The target is a ricin B lectin domain-containing protein from Rhizophagus, or possibly one domain of it.

Target sequence: MTNYYWIVAQHSGKVIEVEGGSMNSCAKIIQYRKKSADDPSVDTQLWFFNGGLITNKKSGLVFDVYQGTQIIQHGNNYEPTAHREWDYNHEDNTITLRSNRNFVLDVKEAKKDDMVPIILQNRNNGQHQKFTLQKWNDTSDIPLNKDT

Starting binder sequence: SELDEAKREIQKMQKEIQEALAEAQKKGDKKLAKKINEKLIYFMVLSAYFDEAKGRFEKAAAAGDKGKAEKYSKIGLHLLKMQRKTYREVMAMV

Folding the sequences together gives this model.
């Protein structure tokens, strides 16, 4: 069973999204106002965490870093793999690059606006480097499964 | 080996970038320090990728897998090329 999450920036209350809902490799990752759970376009803001990969529900592409510090989405089928391996740290709510825990996801310049880039930055304990994972529940198909 | 020499060069370049960052900070040049720090983060990310490729090369070479050894050597040298470019960009700022 795949669980999807909003990644909520604690300083702004906004969520991590693929810019423009893009299906393309190298599209930028940004913060944006949160969509409702039943919004037909919510998949642009939903992420699956598995084995260090953070995968967008809409595109199927993963968090990556490319030419500098801008976080992008990209394919998962090439080596090296370290640039797309991440850890979520429950103790301090950071998302760190697995190869170097001093490098964290950061909302650029702590801005609170829509479309602000998500970047890789030195850890500094700011609220703009802290993220809460909120589980998405698909309200369009309420499960009548194993517990009912 | 060629990747061992590359690693030594990477370490030297990283040290020089760190020194450039420290000098910009000492002078209070916040704009320059920010630019160098962004390049240093990227450079160190590339160093982690290089270390992965070098480790995979060493494992493949030890196993006698010439195809994989060549593959990882090429990946490592490509990463070195990207790190040299980043280093030159920093040195051009200072």
């Amino acid at each position: 069973m795949t669980n999807y999450y909003w990644i909520v920036a604690q300083h702004s209350g906004k969520v991590i999204e693929v810019e423009g809902g893009s299906m393309n490799s190298c599209a930028k990752i940004i913060q944006y106002r949160k969509k409702s759970a039943d919004d037909p376009s919510v998949d642009t803001q939903l992420w699956f965490f598995n084995g260090g990969l953070i995968t967008n529900k809409k595109s199927g592409l993963v968090f990556d870093v490319y030419q500098g510090t801008q976080i992008i989405q990209h394919g998962n089928n090439y080596e090296p793999t370290a640039h797309r391996e991440w850890d979520y740290n429950h103790e301090d709510n950071t998302i760190t690059l697995r190869s170097n825990r001093n490098f964290v996801l950061d909302v650029k310049e702590a801005k609170k606006d829509d479309m602000v880039p998500i970047i890789l930055q030195n850890r500094n304990n700011g609220q703009h480097q802290k993220f809460t994972l909120q589980k998405w529940n698909d309200t369009s198909d309420i499960p009548l499964n194993k517990d009912t | 080996s060629e990747l061992d020499e590359a690693k030594r060069e990477i370490q030297k370049m990283q040290k020089e970038i760190q020194e450039a960052l420290a000098e910009a900070q000492k002078k209070g040049d916040k704009k320059l320090a920010k630019k160098i720090n962004e390049k240093l983060i990227y450079f160190m990310v590339l160093s982690a990728y290089f270390d992965e490729a070098k480790g995979r090369f060493e494992k493949a070479a030890a196993a006698g897998d010439k195809g994989k050894a060549e593959k990882y050597s090429k990946i490592g040298l490509h990463l070195l090329k990207m790190q040299r470019k980043t280093y030159r960009e920093v040195m051009a700022m200072v």

All structures and outcomes here are computed rather than measured, so every statement about binding is a prediction drawn from a modeled interface.

## Trial 1: E38A

E38A leaves the calculation indifferent, and the starting design stays. Glu38, on the binder's second helix, only grazes the target's Thr69, as does alanine. Elsewhere, the binder's Val45, Tyr49 and Ile75 gain contacts while Tyr49 loses the target's Ala82, with no net benefit.

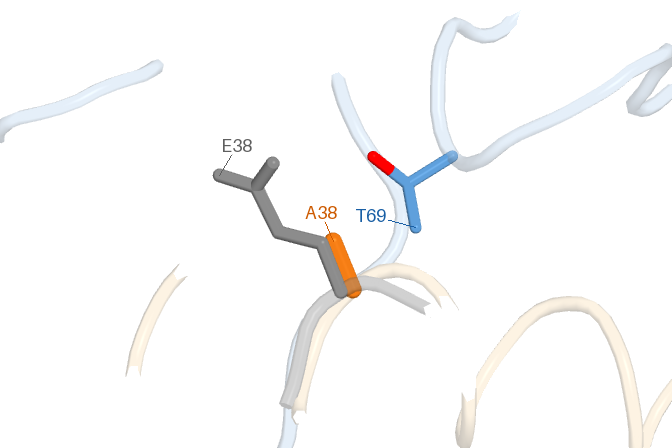
E38A beside the target's Thr69, with the old side chain in gray, the new one in orange and target residues in blue. The close-ups each come from a single predicted structure, whose polar contacts are dashed; the discussion ignores those that don't recur across predictions.

## Trial 2: Y49H

Y49H is neither favored nor disfavored, and is set aside. Tyr49, on the second helix, lies against the target's loop residues Pro80, Ala82 and His83. Histidine gives up Ala82, keeps the others and hydrogen-bonds to the Pro80 backbone. The smaller, more polar ring seems to make an even trade.

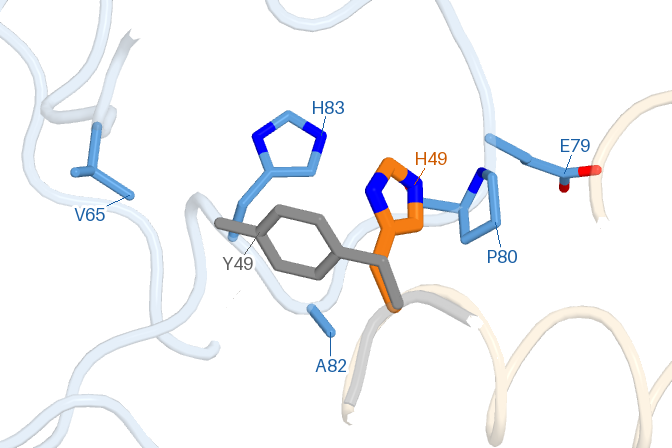
Y49H with the target's Val65, Glu79, Pro80, Ala82 and His83.

## Trial 3: I41W

The calculation strongly disfavors I41W. Ile41, on the second helix, nestles among the target's Thr69, Phe103, Leu120, Gln121 and Asn122. With tryptophan, the binder cannot be placed reliably. The broad, rigid indole is probably too large for a site that already closely surrounds isoleucine.

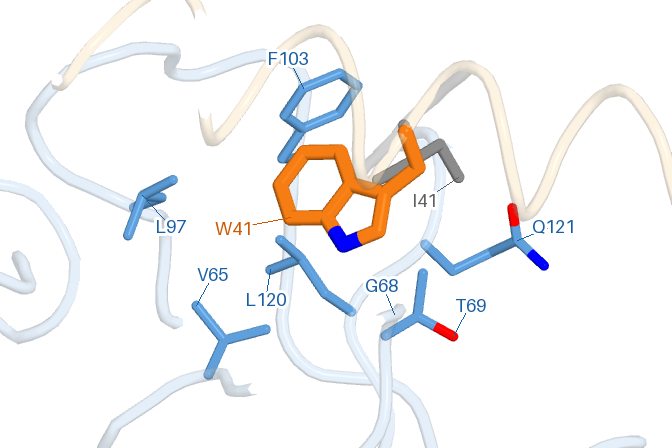
I41W laid onto the earlier design's pose, with the target's Val65, Gly68, Thr69, Leu97, Phe103, Leu120 and Gln121.

## Trial 4: L79V

L79V is favored by the calculation and gives the best design so far. Leu79, on the binder's third helix, only brushes the target's Pro80, and valine makes no lasting contact. The binder's Ile75 now rests on Pro80, while Tyr49 leaves Ala82. These shifts also occur in trial 1 without benefit, so the contacts do not explain the gain.

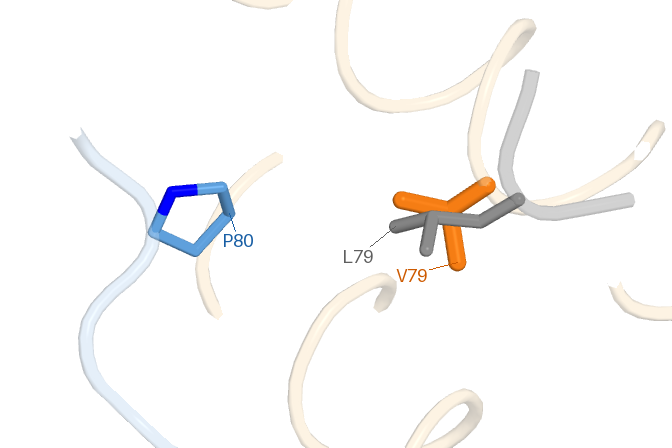
L79V near the target's Pro80.

## Trial 5: I41M

I41M makes no appreciable difference to the calculation, so isoleucine stays. Methionine keeps the contacts with the target's Thr69, Phe103, Gln121 and Asn122 but misses Leu120. The binder also loses the salt bridge from its Lys34 to Glu109 and the hydrogen bond from its Asn37 to Gln121, which suggests that both are dispensable. A flexible side chain of about isoleucine's size appears to fit where tryptophan does not.

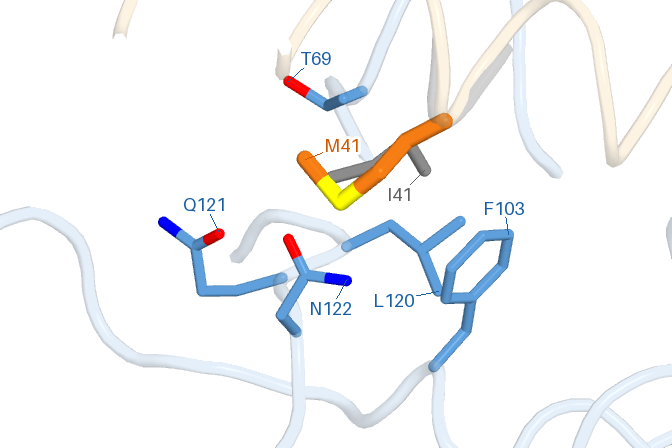
I41M among the target's Thr69, Phe103, Leu120, Gln121 and Asn122.

## Trial 6: R56H

R56H comes out level with the best design so far and is not kept. Arg56, on the second helix, lies against the target's Glu79 and forms a salt bridge with it. The shorter, mostly neutral histidine hardly reaches that residue. The charge pair seems to contribute little, perhaps because water competes for both partners.

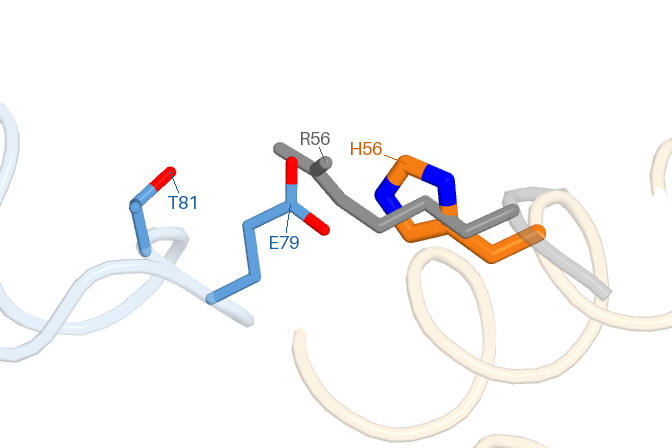
R56H with the target's Glu79 and Thr81.

## Trial 7: V45W

V45W is heavily disfavored by the calculation. Val45, one helical turn from Ile41, sits against the target's Val65 and Phe103. Tryptophan leaves the complex without a dependable arrangement. Although it is hydrophobic too, its bulk likely holds the helix away from the target.

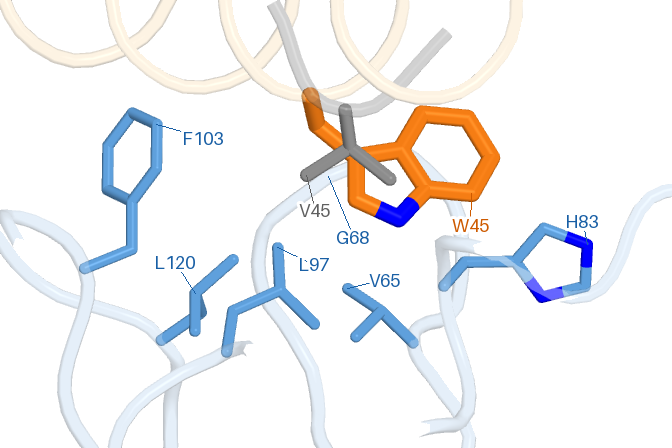
V45W with the target's Val65, Gly68, His83, Leu97, Phe103 and Leu120.

## Trial 8: E52P

The calculation disfavors E52P by a wide margin. Glu52, on the second helix, rests on the target's Pro80 and hydrogen-bonds to Thr81, including its backbone, and to the backbone of Ala82. With proline, no convincing complex emerges. Proline cannot supply those bonds and also tends to kink a helix, so either effect could be responsible.

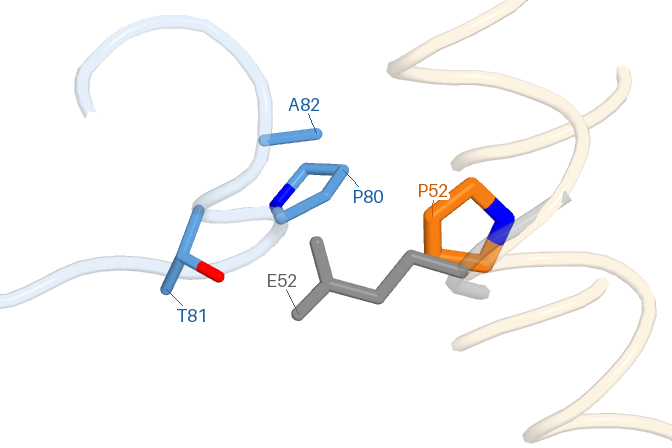
E52P beside the target's Pro80, Thr81 and Ala82.

## Trial 9: V45A

V45A is also strongly disfavored. In place of valine's packing against the target's Val65 and Phe103, alanine yields only an uncertain placement of the binder. It suits helices well, so lost hydrophobic contact is the likelier cause. Together with V45W, this suggests that the position needs a side chain that fills the space without crowding it.

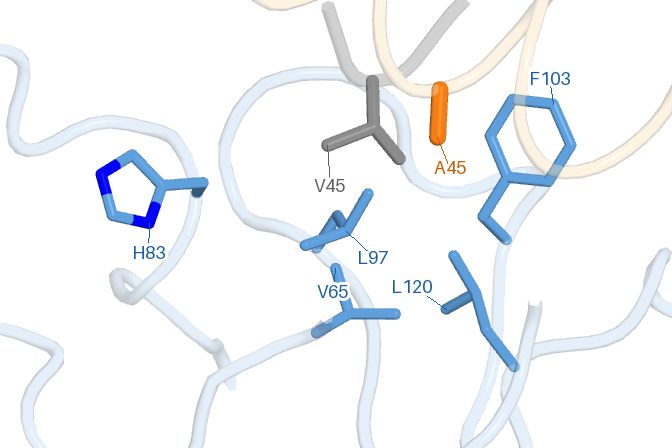
V45A with the target's Val65, His83, Leu97, Phe103 and Leu120.

## Trial 10: N37G

N37G is sharply disfavored by the calculation. Asn37, on the second helix, hydrogen-bonds to the target's strand residues Gln121 and Asn122, whereas glycine holds no persistent contact. Since the Gln121 bond disappears harmlessly in trial 5, the cost may lie in losing the Asn122 bond, in glycine loosening the helix, or in both.

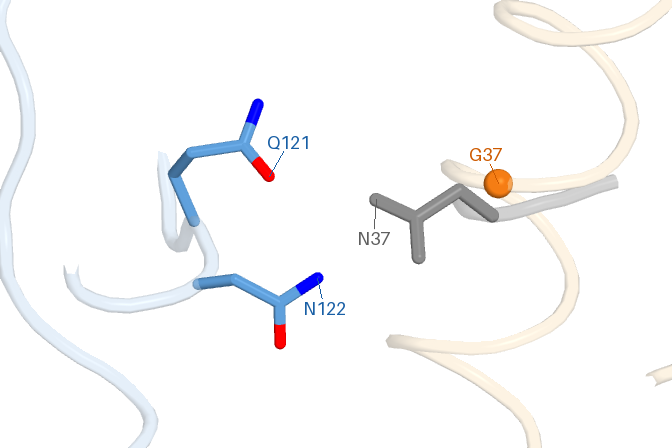
N37G beside the target's Gln121 and Asn122.

## Trial 11: M44V

The calculation shows no preference for or against M44V, and methionine remains. Met44, on the second helix, touches the target's Phe103, and valine does the same. A modest nonpolar surface against the aromatic ring appears to be enough here.

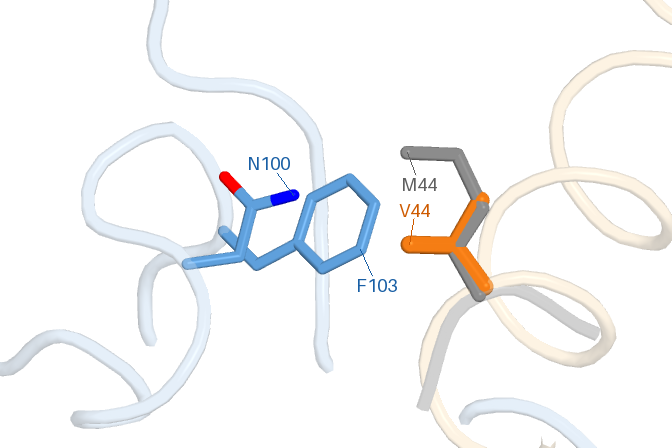
M44V with the target's Asn100 and Phe103.

## Trial 12: E38A

E38A, now made alongside L79V, is favored by the calculation and joins the best design so far. Glutamate and alanine again only skim the target's Thr69, but the binder's Tyr42 gains contact with Val65. Removing a charged side chain in favor of a good helix former may let this stretch settle closer. The same edit is neutral in trial 1, so the benefit may depend on Val79 or reflect variation in the calculation.

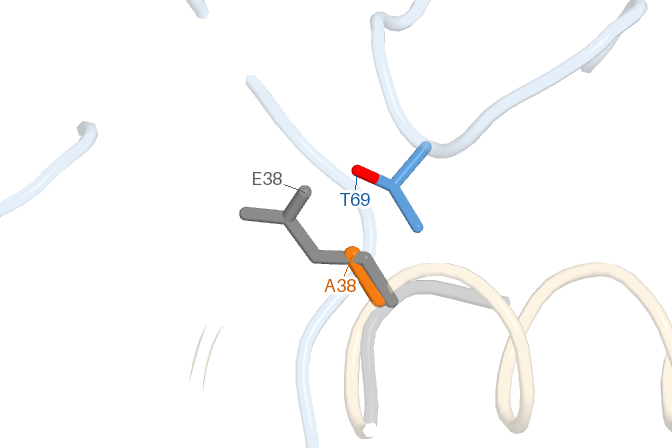
E38A next to the target's Thr69.

## Trial 13: E52G

E52G is strongly disfavored by the calculation. Glycine has no side chain to replace glutamate's packing on the target's Pro80 or its hydrogen bonds to the Thr81 and Ala82 backbone, and the binder's position becomes uncertain. The agreement with E52P suggests that glutamate anchors this loop, although both replacements also weaken helices.

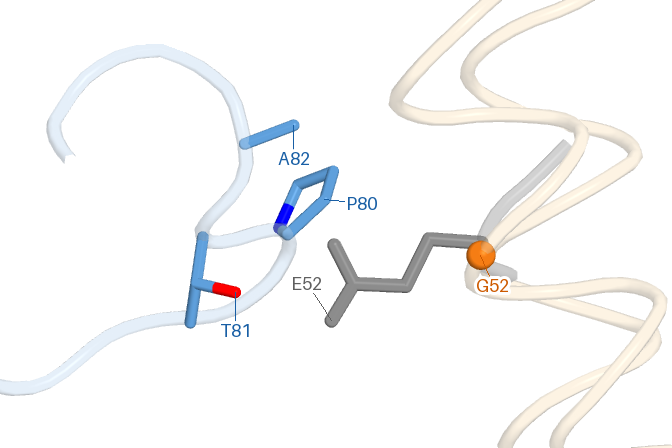
E52G beside the target's Pro80, Thr81 and Ala82.

## Trial 14: I41F

The calculation weighs heavily against I41F. Isoleucine's fit among the target's Thr69, Phe103, Leu120, Gln121 and Asn122 gives way to a complex that cannot be modeled with confidence. With methionine tolerated and both aromatic residues disfavored, the site appears to accept moderate aliphatic chains but not rigid rings.

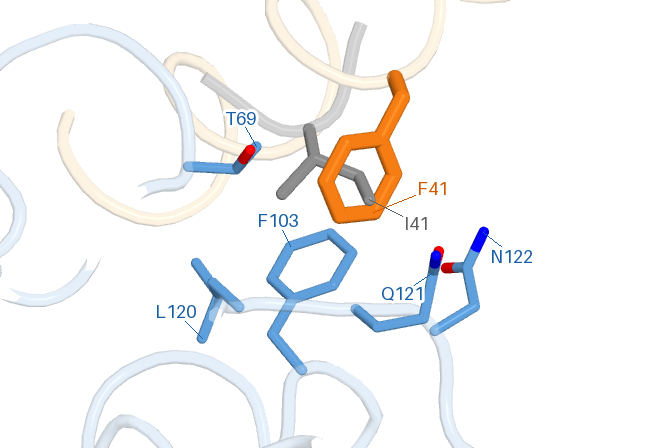
I41F among the target's Thr69, Phe103, Leu120, Gln121 and Asn122.

## Trial 15: Y49M

Y49M is strongly favored by the calculation and is kept. Methionine lies against the target's Pro80 and His83, just as tyrosine does, so the visible changes are elsewhere. The binder's Glu52 now packs against Thr81, and on the third helix Lys71 regains its salt bridge to Glu79 and Tyr72 its packing there. Val45 loses contact with Phe103. A flexible, nonpolar chain may let the binder seat more closely on this loop than a tyrosine or histidine ring allows.

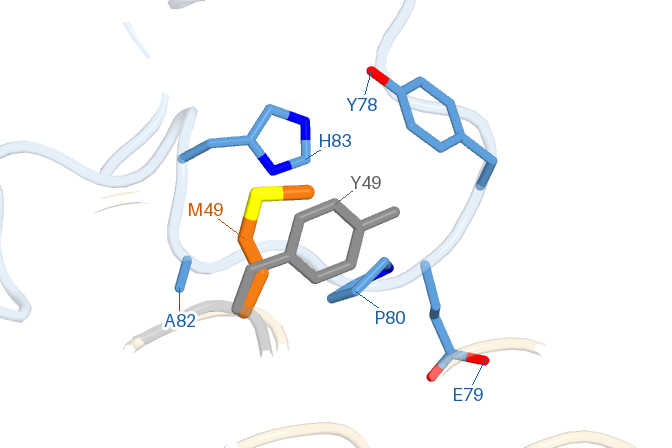
Y49M with the target's Tyr78, Glu79, Pro80, Ala82 and His83.

## The final design

The best design overall combines E38A/Y49M/L79V. The calculation strongly favors it over the start and models its interface with confidence.

Final binder sequence: SELDEAKREIQKMQKEIQEALAEAQKKGDKKLAKKINAKLIYFMVLSAMFDEAKGRFEKAAAAGDKGKAEKYSKIGLHVLKMQRKTYREVMAMV

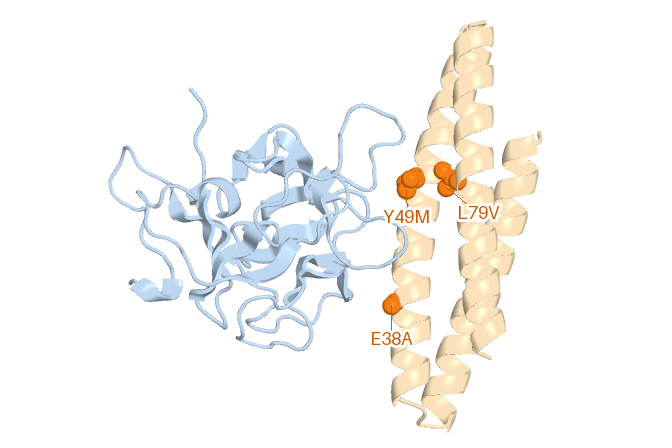
The whole final complex, with the target in pale blue, the binder in pale orange and the side chains that differ from the start as orange spheres.

## What the predictions favor

The binder's second helix carries most of the modeled interface. Against the target's patch around Phe103 and Leu120, the predictions favor a medium-sized aliphatic residue at binder position 41, either isoleucine or methionine. Position 44 accepts methionine or valine. Position 45, which ends up against the target's His83, does better with valine than with a much larger or smaller residue. Asn37 supplies a hydrogen bond to the target's Asn122, and Tyr42, though never varied, covers the target's loop from Val65 to Gly68.

Along the target's loop from Glu79 to His83, the predictions favor methionine at binder position 49 and glutamate at 52, where it can bond to the loop backbone. The binder's Arg56, Lys71 and Tyr72 meet Glu79 and its Ile75 meets Pro80, although the Arg56 salt bridge appears optional. At the margins, valine at 79 is preferred, as is alanine at 38 in its company.

The substitutions to avoid are aromatic rings at 41, tryptophan or alanine at 45, glycine at 37, and glycine or proline at 52. Overall, the predictions favor an unbroken helix with closely sized nonpolar side chains between its hydrogen-bonding anchors.